Fitting a nanobody to a winged helix-turn-helix regulator

A leucine near the end of a helix lay at the heart of the binding site on this target, a winged helix-turn-helix transcriptional regulator from Acidobacteriota. An isoleucine and a methionine added nonpolar surface, with histidines and charged residues nearby. All structures and outcomes described here were computed, and none was measured in an experiment.

Target sequence: MKPDDHLFLRIADRLKALSDPNRLKILHALEHHEMCVSEIRDLIGGSQANVSKHLARMRQSGLLEARREGTNVYYRVADSTAFAVCRTVCDALESQAVTERDALARGRAAAGGQIR

Starting nanobody sequence: QVQLQESGGGLVQAGGSLRLSCAASGNTFGIYVMGWYRQAPGKERELVASITIFGNTKYADSVKGRFTISRDNAKNTVYLQMNSLKPEDTAVYYCAADRPSPGSSYQLTLGNANYWGQGTQVTVSS

Computed backbone of the complex, before any changes:
Amino acid sequence: MKPDDHLFLRIADRLKALSDPNRLKILHALEHHEMCVSEIRDLIGGSQANVSKHLARMRQSGLLEARREGTNVYYRVADSTAFAVCRTVCDALESQAVTERDALARGRAAAGGQIR
Amino acid sequence: QVQLQESGGGLVQAGGSLRLSCAASGNTFGIYVMGWYRQAPGKERELVASITIFGNTKYADSVKGRFTISRDNAKNTVYLQMNSLKPEDTAVYYCAADRPSPGSSYQLTLGNANYWGQGTQVTVSS
């Protein structure tokens, strides 16, 4: 296998780990904090089993790391470049929404003037 | 650096309804949980309802089915719709918000809330 093929597999795996609304919420929640499973569940909702599955998937992909403290396991972001990816997409979506609103506002102004 | 302003309290007859509002102003970035506490005379302050930035809600057992918490993220405002009010609901209602320090463990229950409103009186008469 060529080294570039291995890199593409790793890039694809990282992006697949980000492509879930709950995992994106987890990433957002952990941006400035570390949290245990129950804290994450209390914040985003859902079952503890489902939250644990998401956390395992994100850790396996290298997005998160875990540490033990007593009886709790705390998660934190291991790869902060994930935020840059998500922010780029968010900025693009916001730009598209503003453009759509501006076009609709111009259309409403024209329609509001009433064709006589 | 966050200010919380409650409104909507007052006197109401049993069975009636009130809607409380809490507007947050200032630097609201990173506030993950907002909610309402209440304190009746001679009792400890208790959590009534909370809502996270993702819409996950919690309610005290005594208000489930009667009270509904909601939030408007665009206005940084949280609402408590209180229906089927009982004299036992008489209390000062406090808005609370939680923004934990970066890098610290997060506390969801508002027990460690960073910001509190001044409180608004709700009185339910028989």

Residues are numbered sequentially along each chain, not by an antibody scheme. In the starting model, all three binding loops reached that leucine, target Leu43: CDR1 through Tyr32, CDR2 through Thr52 and Phe54, and CDR3 through Tyr106.

The first candidate changed nanobody Asn56 to Tyr, replacing a CDR2 side chain that hydrogen-bonded to the backbone of target Asp42. Predicted affinity declined from that of the starting design, which was retained. No reliable complex emerged, so loss of the hydrogen bond was only a possible cause.

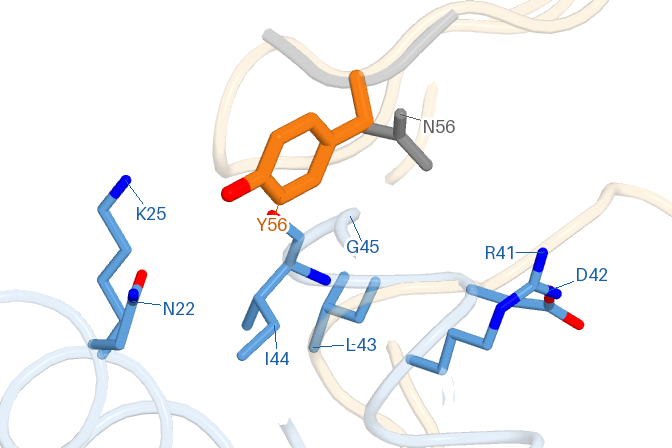
Asn56 to Tyr is overlaid on the earlier pose, with the old side chain gray, the new one orange, and target residues, including Asp42 to Gly45, blue. Only one of the repeated predictions is pictured each time, with dashes for its possible hydrogen bonds; only those that persist from model to model count as bonds in the text.

The next candidate changed the same Asn56 to Arg, putting a long, charged side chain in place of the amide bonded to target Asp42. With arginine in the sequence, affinity was predicted to be lower, and asparagine stayed. The binding geometry was uncertain, but both results suggested that this version of the loop accommodated a larger residue poorly.

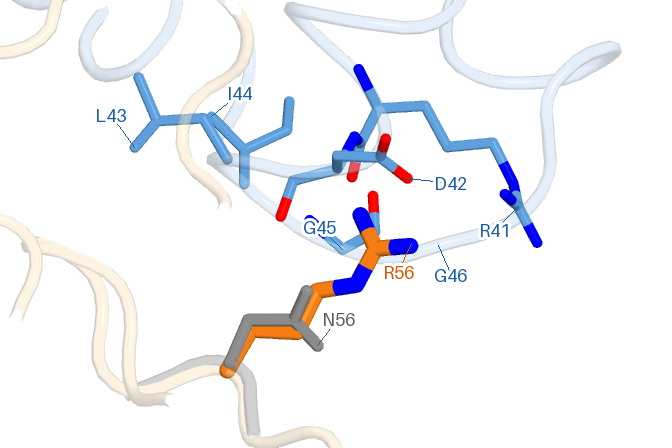
Asn56 to Arg is overlaid on the earlier pose beside target Arg41 to Gly46.

Also in CDR2, Phe54 to Tyr added a hydroxyl to a ring lying against target Lys25, His28, Leu43 and Ile44. The substitution greatly improved predicted binding and was carried forward. Tyrosine kept the packing, extended it to target Ala29, and hydrogen-bonded to His28 and the Ala29 backbone, while its own backbone bonded to Lys25. Nanobody Asn56 also gained contact with target Ile44. The hydroxyl probably found polar partners at the edge of a surface that already suited the ring.

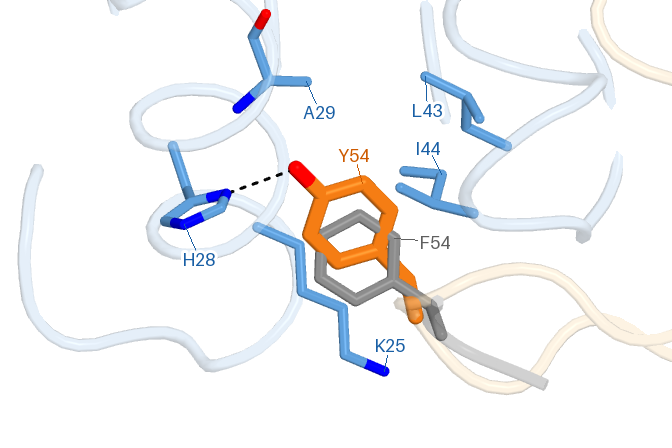
Phe54 to Tyr is shown among target Lys25, His28, Ala29, Leu43 and Ile44.

Tyr54 to Leu was then paired with Asn56 to Gly, replacing that ring and the CDR2 amide that met target Asp42, Ile44 and Gly45. Relative to the best design so far, this candidate was predicted to bind far worse, and it was dropped. It could not be placed with confidence. Leucine lacks the ring and hydroxyl, and glycine makes loops more flexible, so either could have contributed.

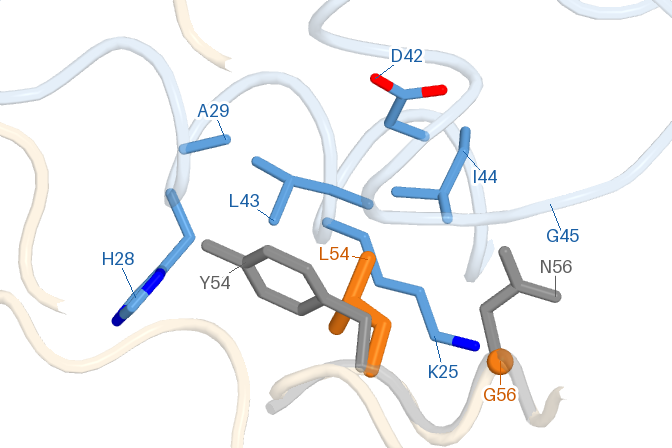
Tyr54 to Leu and Asn56 to Gly are overlaid on the earlier pose near target His28, Asp42 and Ile44.

Another candidate combined Tyr54 to Phe, removing the hydroxyl near target His28 and Ala29, with Tyr106 to Ile. The CDR3 tyrosine had hydrogen-bonded to target His33, lain against Met35, Glu39 and Leu43, and bonded through its backbone to Asp42. The outcome was a loss of predicted binding, and neither change was kept. Phe54 lost the tyrosine's hydrogen bonds, while Ile106 touched target His33 and Met35 and bonded through its backbone to Glu39. The nanobody shifted, and its new contacts, including a salt bridge from Lys58 to target Asp42, apparently did not compensate.

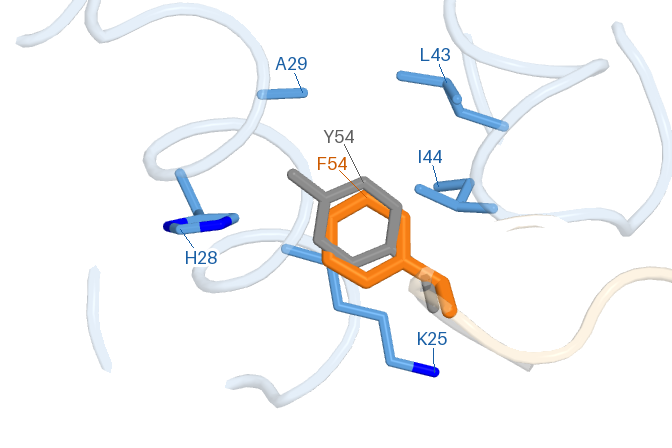
Tyr54 to Phe is shown with target Lys25, His28 and Ala29.

Tyr54 to Leu with Tyr106 to Ser replaced the same two rings, both of which touched target Leu43. Predicted affinity fell far below that of the best design so far, and the pair was discarded. There was no dependable structure to inspect, although removing aromatic packing and hydrogen bonds from two loops at once was a plausible cause.

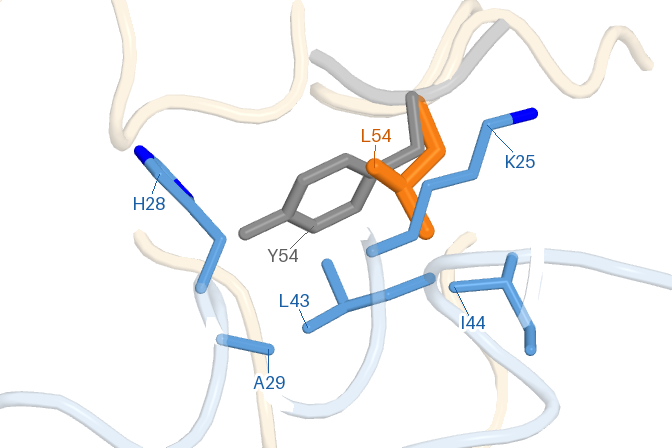
Tyr54 to Leu is overlaid on the earlier pose near target His28, Leu43 and Ile44.

Next came Asn56 to Asp and Gln107 to Asp. These nanobody amides had hydrogen-bonded to the backbone and side chain of target Asp42, respectively. Once both aspartates were present, computed affinity was far lower, and they were not retained. The model settled on no clear arrangement. Placing negative charges beside an acidic target residue may have caused repulsion.

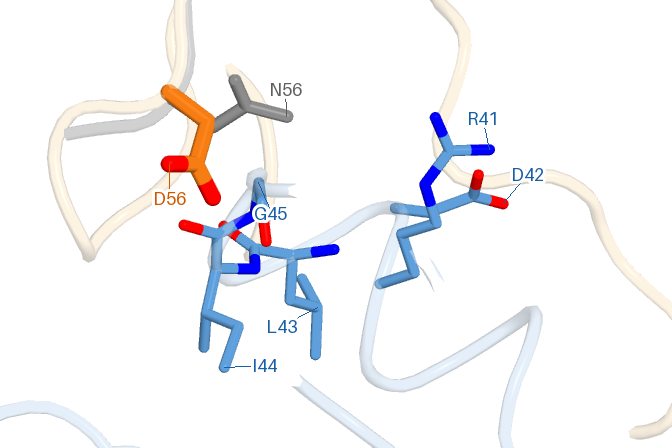
Asn56 to Asp is overlaid on the earlier pose beside target Arg41 to Gly45.

Phe29 to Tyr was then combined with Asn56 to Tyr. The CDR1 phenylalanine had rested on target His32, and the asparagine had bonded to the target's Asp42 backbone while touching Ile44 and Gly45. The pair improved predicted binding, and both were carried forward. Tyr29 only grazed target His32, whereas Tyr56 gave up the hydrogen bond and spread across target Asp42, Leu43, Ile44 and Gly45. Covering this helix end may have helped, though neither substitution was isolated here. Tyr56 had been unfavorable in the starting design, so its effect may have depended on Tyr54 or on the change at position 29.

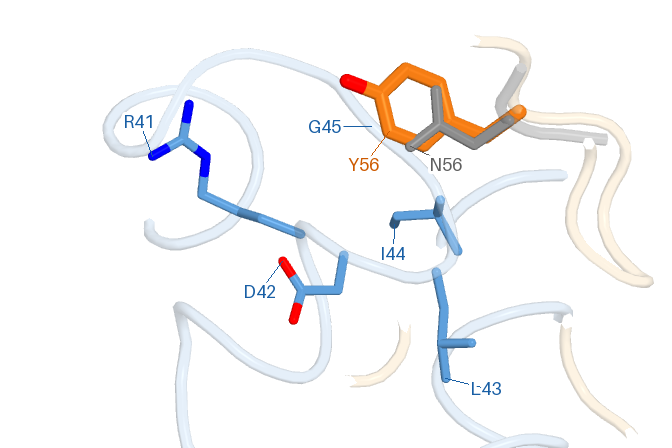
Asn56 to Tyr is shown beside target Arg41 to Gly45.

The following candidate joined Tyr54 to Phe, at the ring bonded to target His28 and Ala29, with Pro102 to Phe, at a CDR3 residue touching target His33. Compared with the best design so far, it was expected to bind much more weakly and was set aside. Its placement was unresolved. The missing hydroxyl probably mattered, and removing the rigid proline may also have reshaped CDR3.

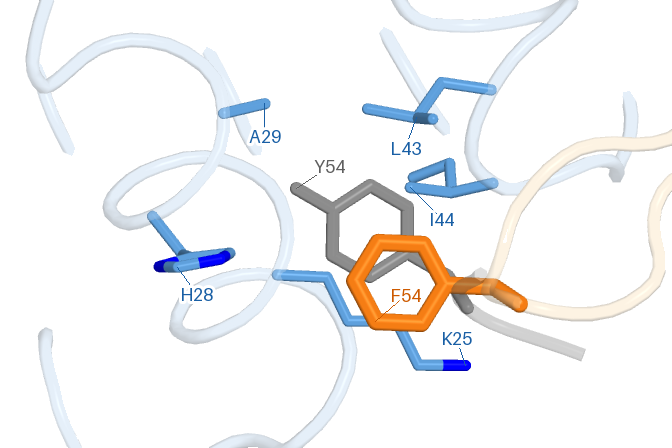
Tyr54 to Phe is shown among target His28, Ala29 and Leu43.

Tyr56 to Arg, made alone, replaced the ring covering target Asp42 to Gly45. The result was a large loss of predicted binding, so tyrosine stayed. Arginine bonded to the target's Asp42 backbone and still touched Ile44 and Gly45, but no longer Leu43. Nanobody Ser105 lost its hydrogen bond to target Asp42, and Tyr106 its packing there. Broad aromatic contact seemed worth more at this position than a regained hydrogen bond.

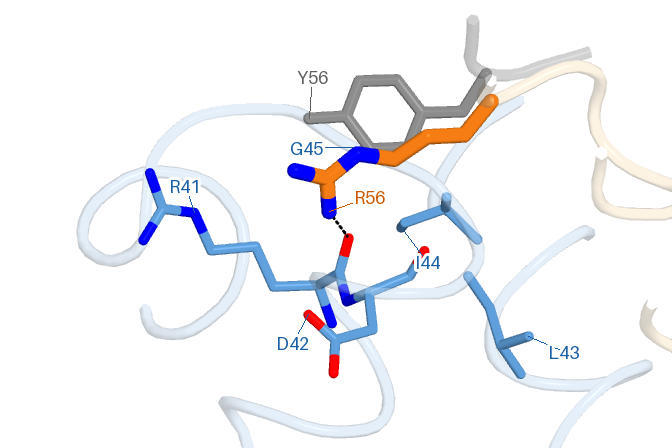
Tyr56 to Arg is shown beside target Arg41 to Gly45.

Nanobody Tyr32 to Ile and Tyr54 to Gln altered the CDR1 contact with target Leu43 and the CDR2 ring between target His28 and Ile44. Predicted affinity declined sharply, and both tyrosines were kept. No trustworthy complex was obtained. Glutamine can form hydrogen bonds but lacks a broad nonpolar face, a possible cost that could not be separated from that of the isoleucine.

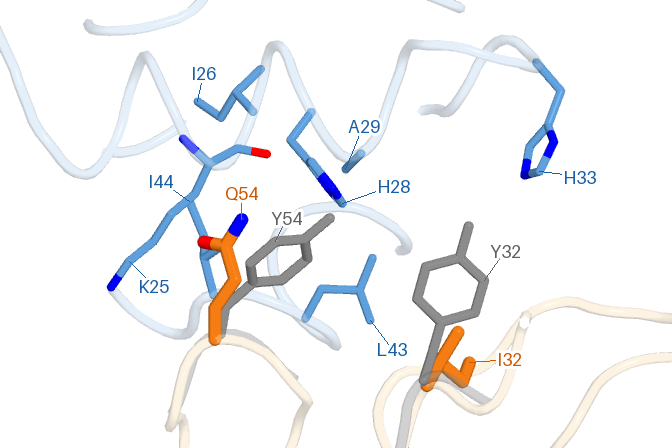
Tyr54 to Gln and Tyr32 to Ile are overlaid on the earlier pose near target His28, His33 and Leu43.

Tyr29 to Thr was paired with Asp98 to Arg. The CDR1 tyrosine had only brushed target His32, and the CDR3 aspartate had no consistent contact with the target. With both in place, predicted affinity was higher, and this became the best design so far. Neither new residue made a lasting contact, so the interface did not explain the gain.

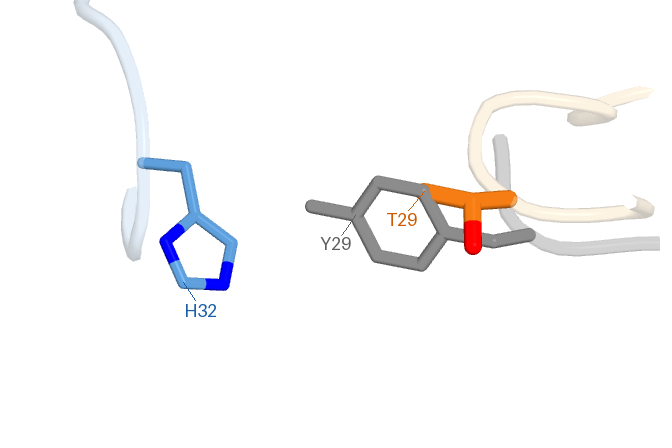
Tyr29 to Thr is shown near target His32.

Nanobody Tyr32 to His came with Tyr106 to Pro. Both rings had touched target Leu43, and Tyr106 also engaged target His33, Met35, Glu39 and Asp42. The pair impaired predicted binding and was rejected. The histidine scarcely reached Leu43. Proline still lay against target Glu39, Asp42 and Leu43, but lacked the Met35 contact and the tyrosine's hydrogen bonds, and nanobody Gly103 lost its backbone bond to Glu39. Reduced packing and hydrogen bonding probably accounted for the decline.

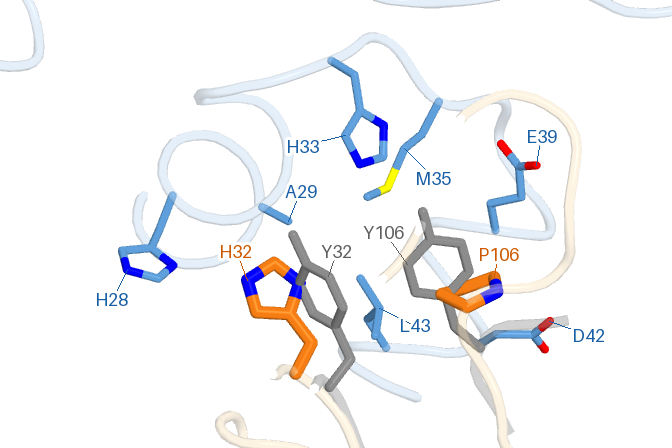
Tyr106 to Pro and Tyr32 to His are shown with target His33, Met35, Glu39 and Leu43.

Tyr32 to His was also combined with Tyr56 to Arg, replacing nanobody rings on target Leu43 and the adjoining helix end. Relative to the best design so far, modelled binding was far worse, and neither was adopted. Both new residues touched Leu43, and arginine bonded to the backbones of target Arg41 and Asp42, but nanobody Ser105 again lost its bond to Asp42. Since Arg56 alone had been costly, it probably contributed here, even with the leucine contact preserved.

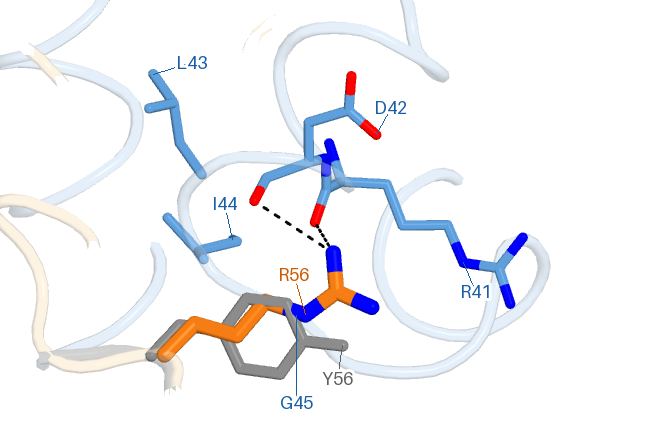
Tyr56 to Arg is shown with target Arg41, Asp42 and Leu43.

Nanobody Tyr32 to Val and Tyr106 to Arg replaced the CDR1 ring on target Leu43 and the CDR3 ring reaching from Leu43 to His33. The outcome was a loss of predicted binding, and the pair was not kept. Valine still touched Leu43, while arginine formed a salt bridge with target Glu39 and met Tyr74, but approached the like charge of target Arg67. The nanobody moved, gaining contacts through Leu108 and Thr109 and losing others from Tyr56, Gly103 and Ser105. Repulsion and rearrangement may have outweighed the salt bridge.

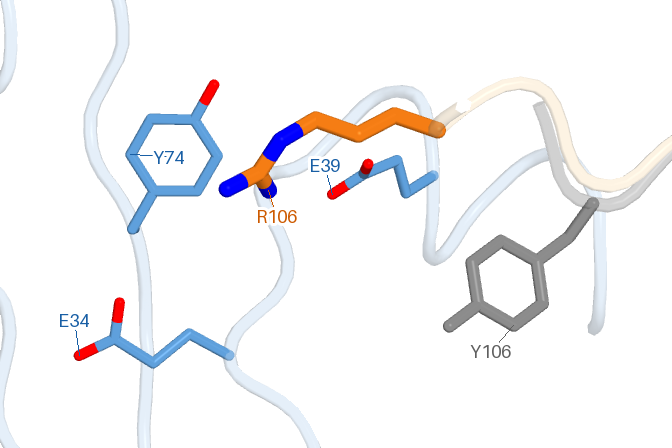
Tyr106 to Arg is shown near target Glu34, Glu39 and Tyr74, with the earlier nanobody overlaid on the new pose.

The best design overall carried Phe29 to Thr, Phe54 to Tyr, Asn56 to Tyr and Asp98 to Arg. Its interface was modelled with confidence, and it was predicted to bind far better than the start.

Final nanobody sequence: QVQLQESGGGLVQAGGSLRLSCAASGNTTGIYVMGWYRQAPGKERELVASITIYGYTKYADSVKGRFTISRDNAKNTVYLQMNSLKPEDTAVYYCAARRPSPGSSYQLTLGNANYWGQGTQVTVSS

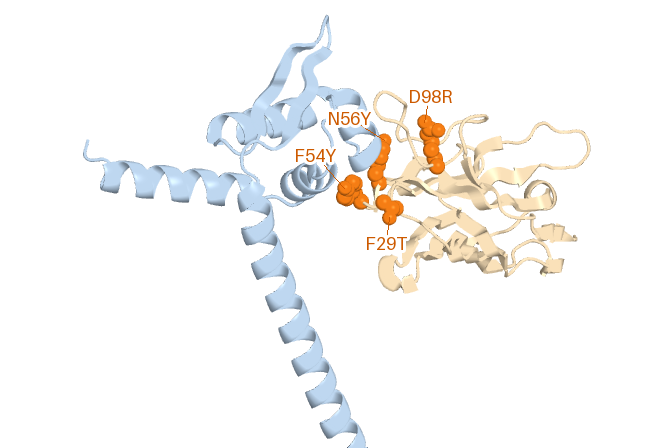
The final complex is shown with the target pale blue, the nanobody pale orange, and side chains that differ from the start as orange spheres.

The predictions favored a binder that surrounded target Leu43 with tyrosines. The clearest preference was at nanobody position 54, where the ring packed between helices and the hydroxyl could reach target His28 and the Ala29 backbone. With that in place, tyrosine at 56 suited the helix end. Nanobody Tyr32 and Tyr106 completed the cluster, although they were only replaced in paired substitutions. Thr52, never varied, bonded to the target's Leu43 backbone, and the uncharged CDR3 residues Gly103, Ser105 and Gln107 supplied hydrogen bonds to target Glu39 and Asp42. Thr29 and Arg98 were favored together without steady contact. The predictions argued against removing the hydroxyl at 54, putting arginine at 56, pairing acidic residues beside target Asp42, and trading the central rings for smaller or charged side chains.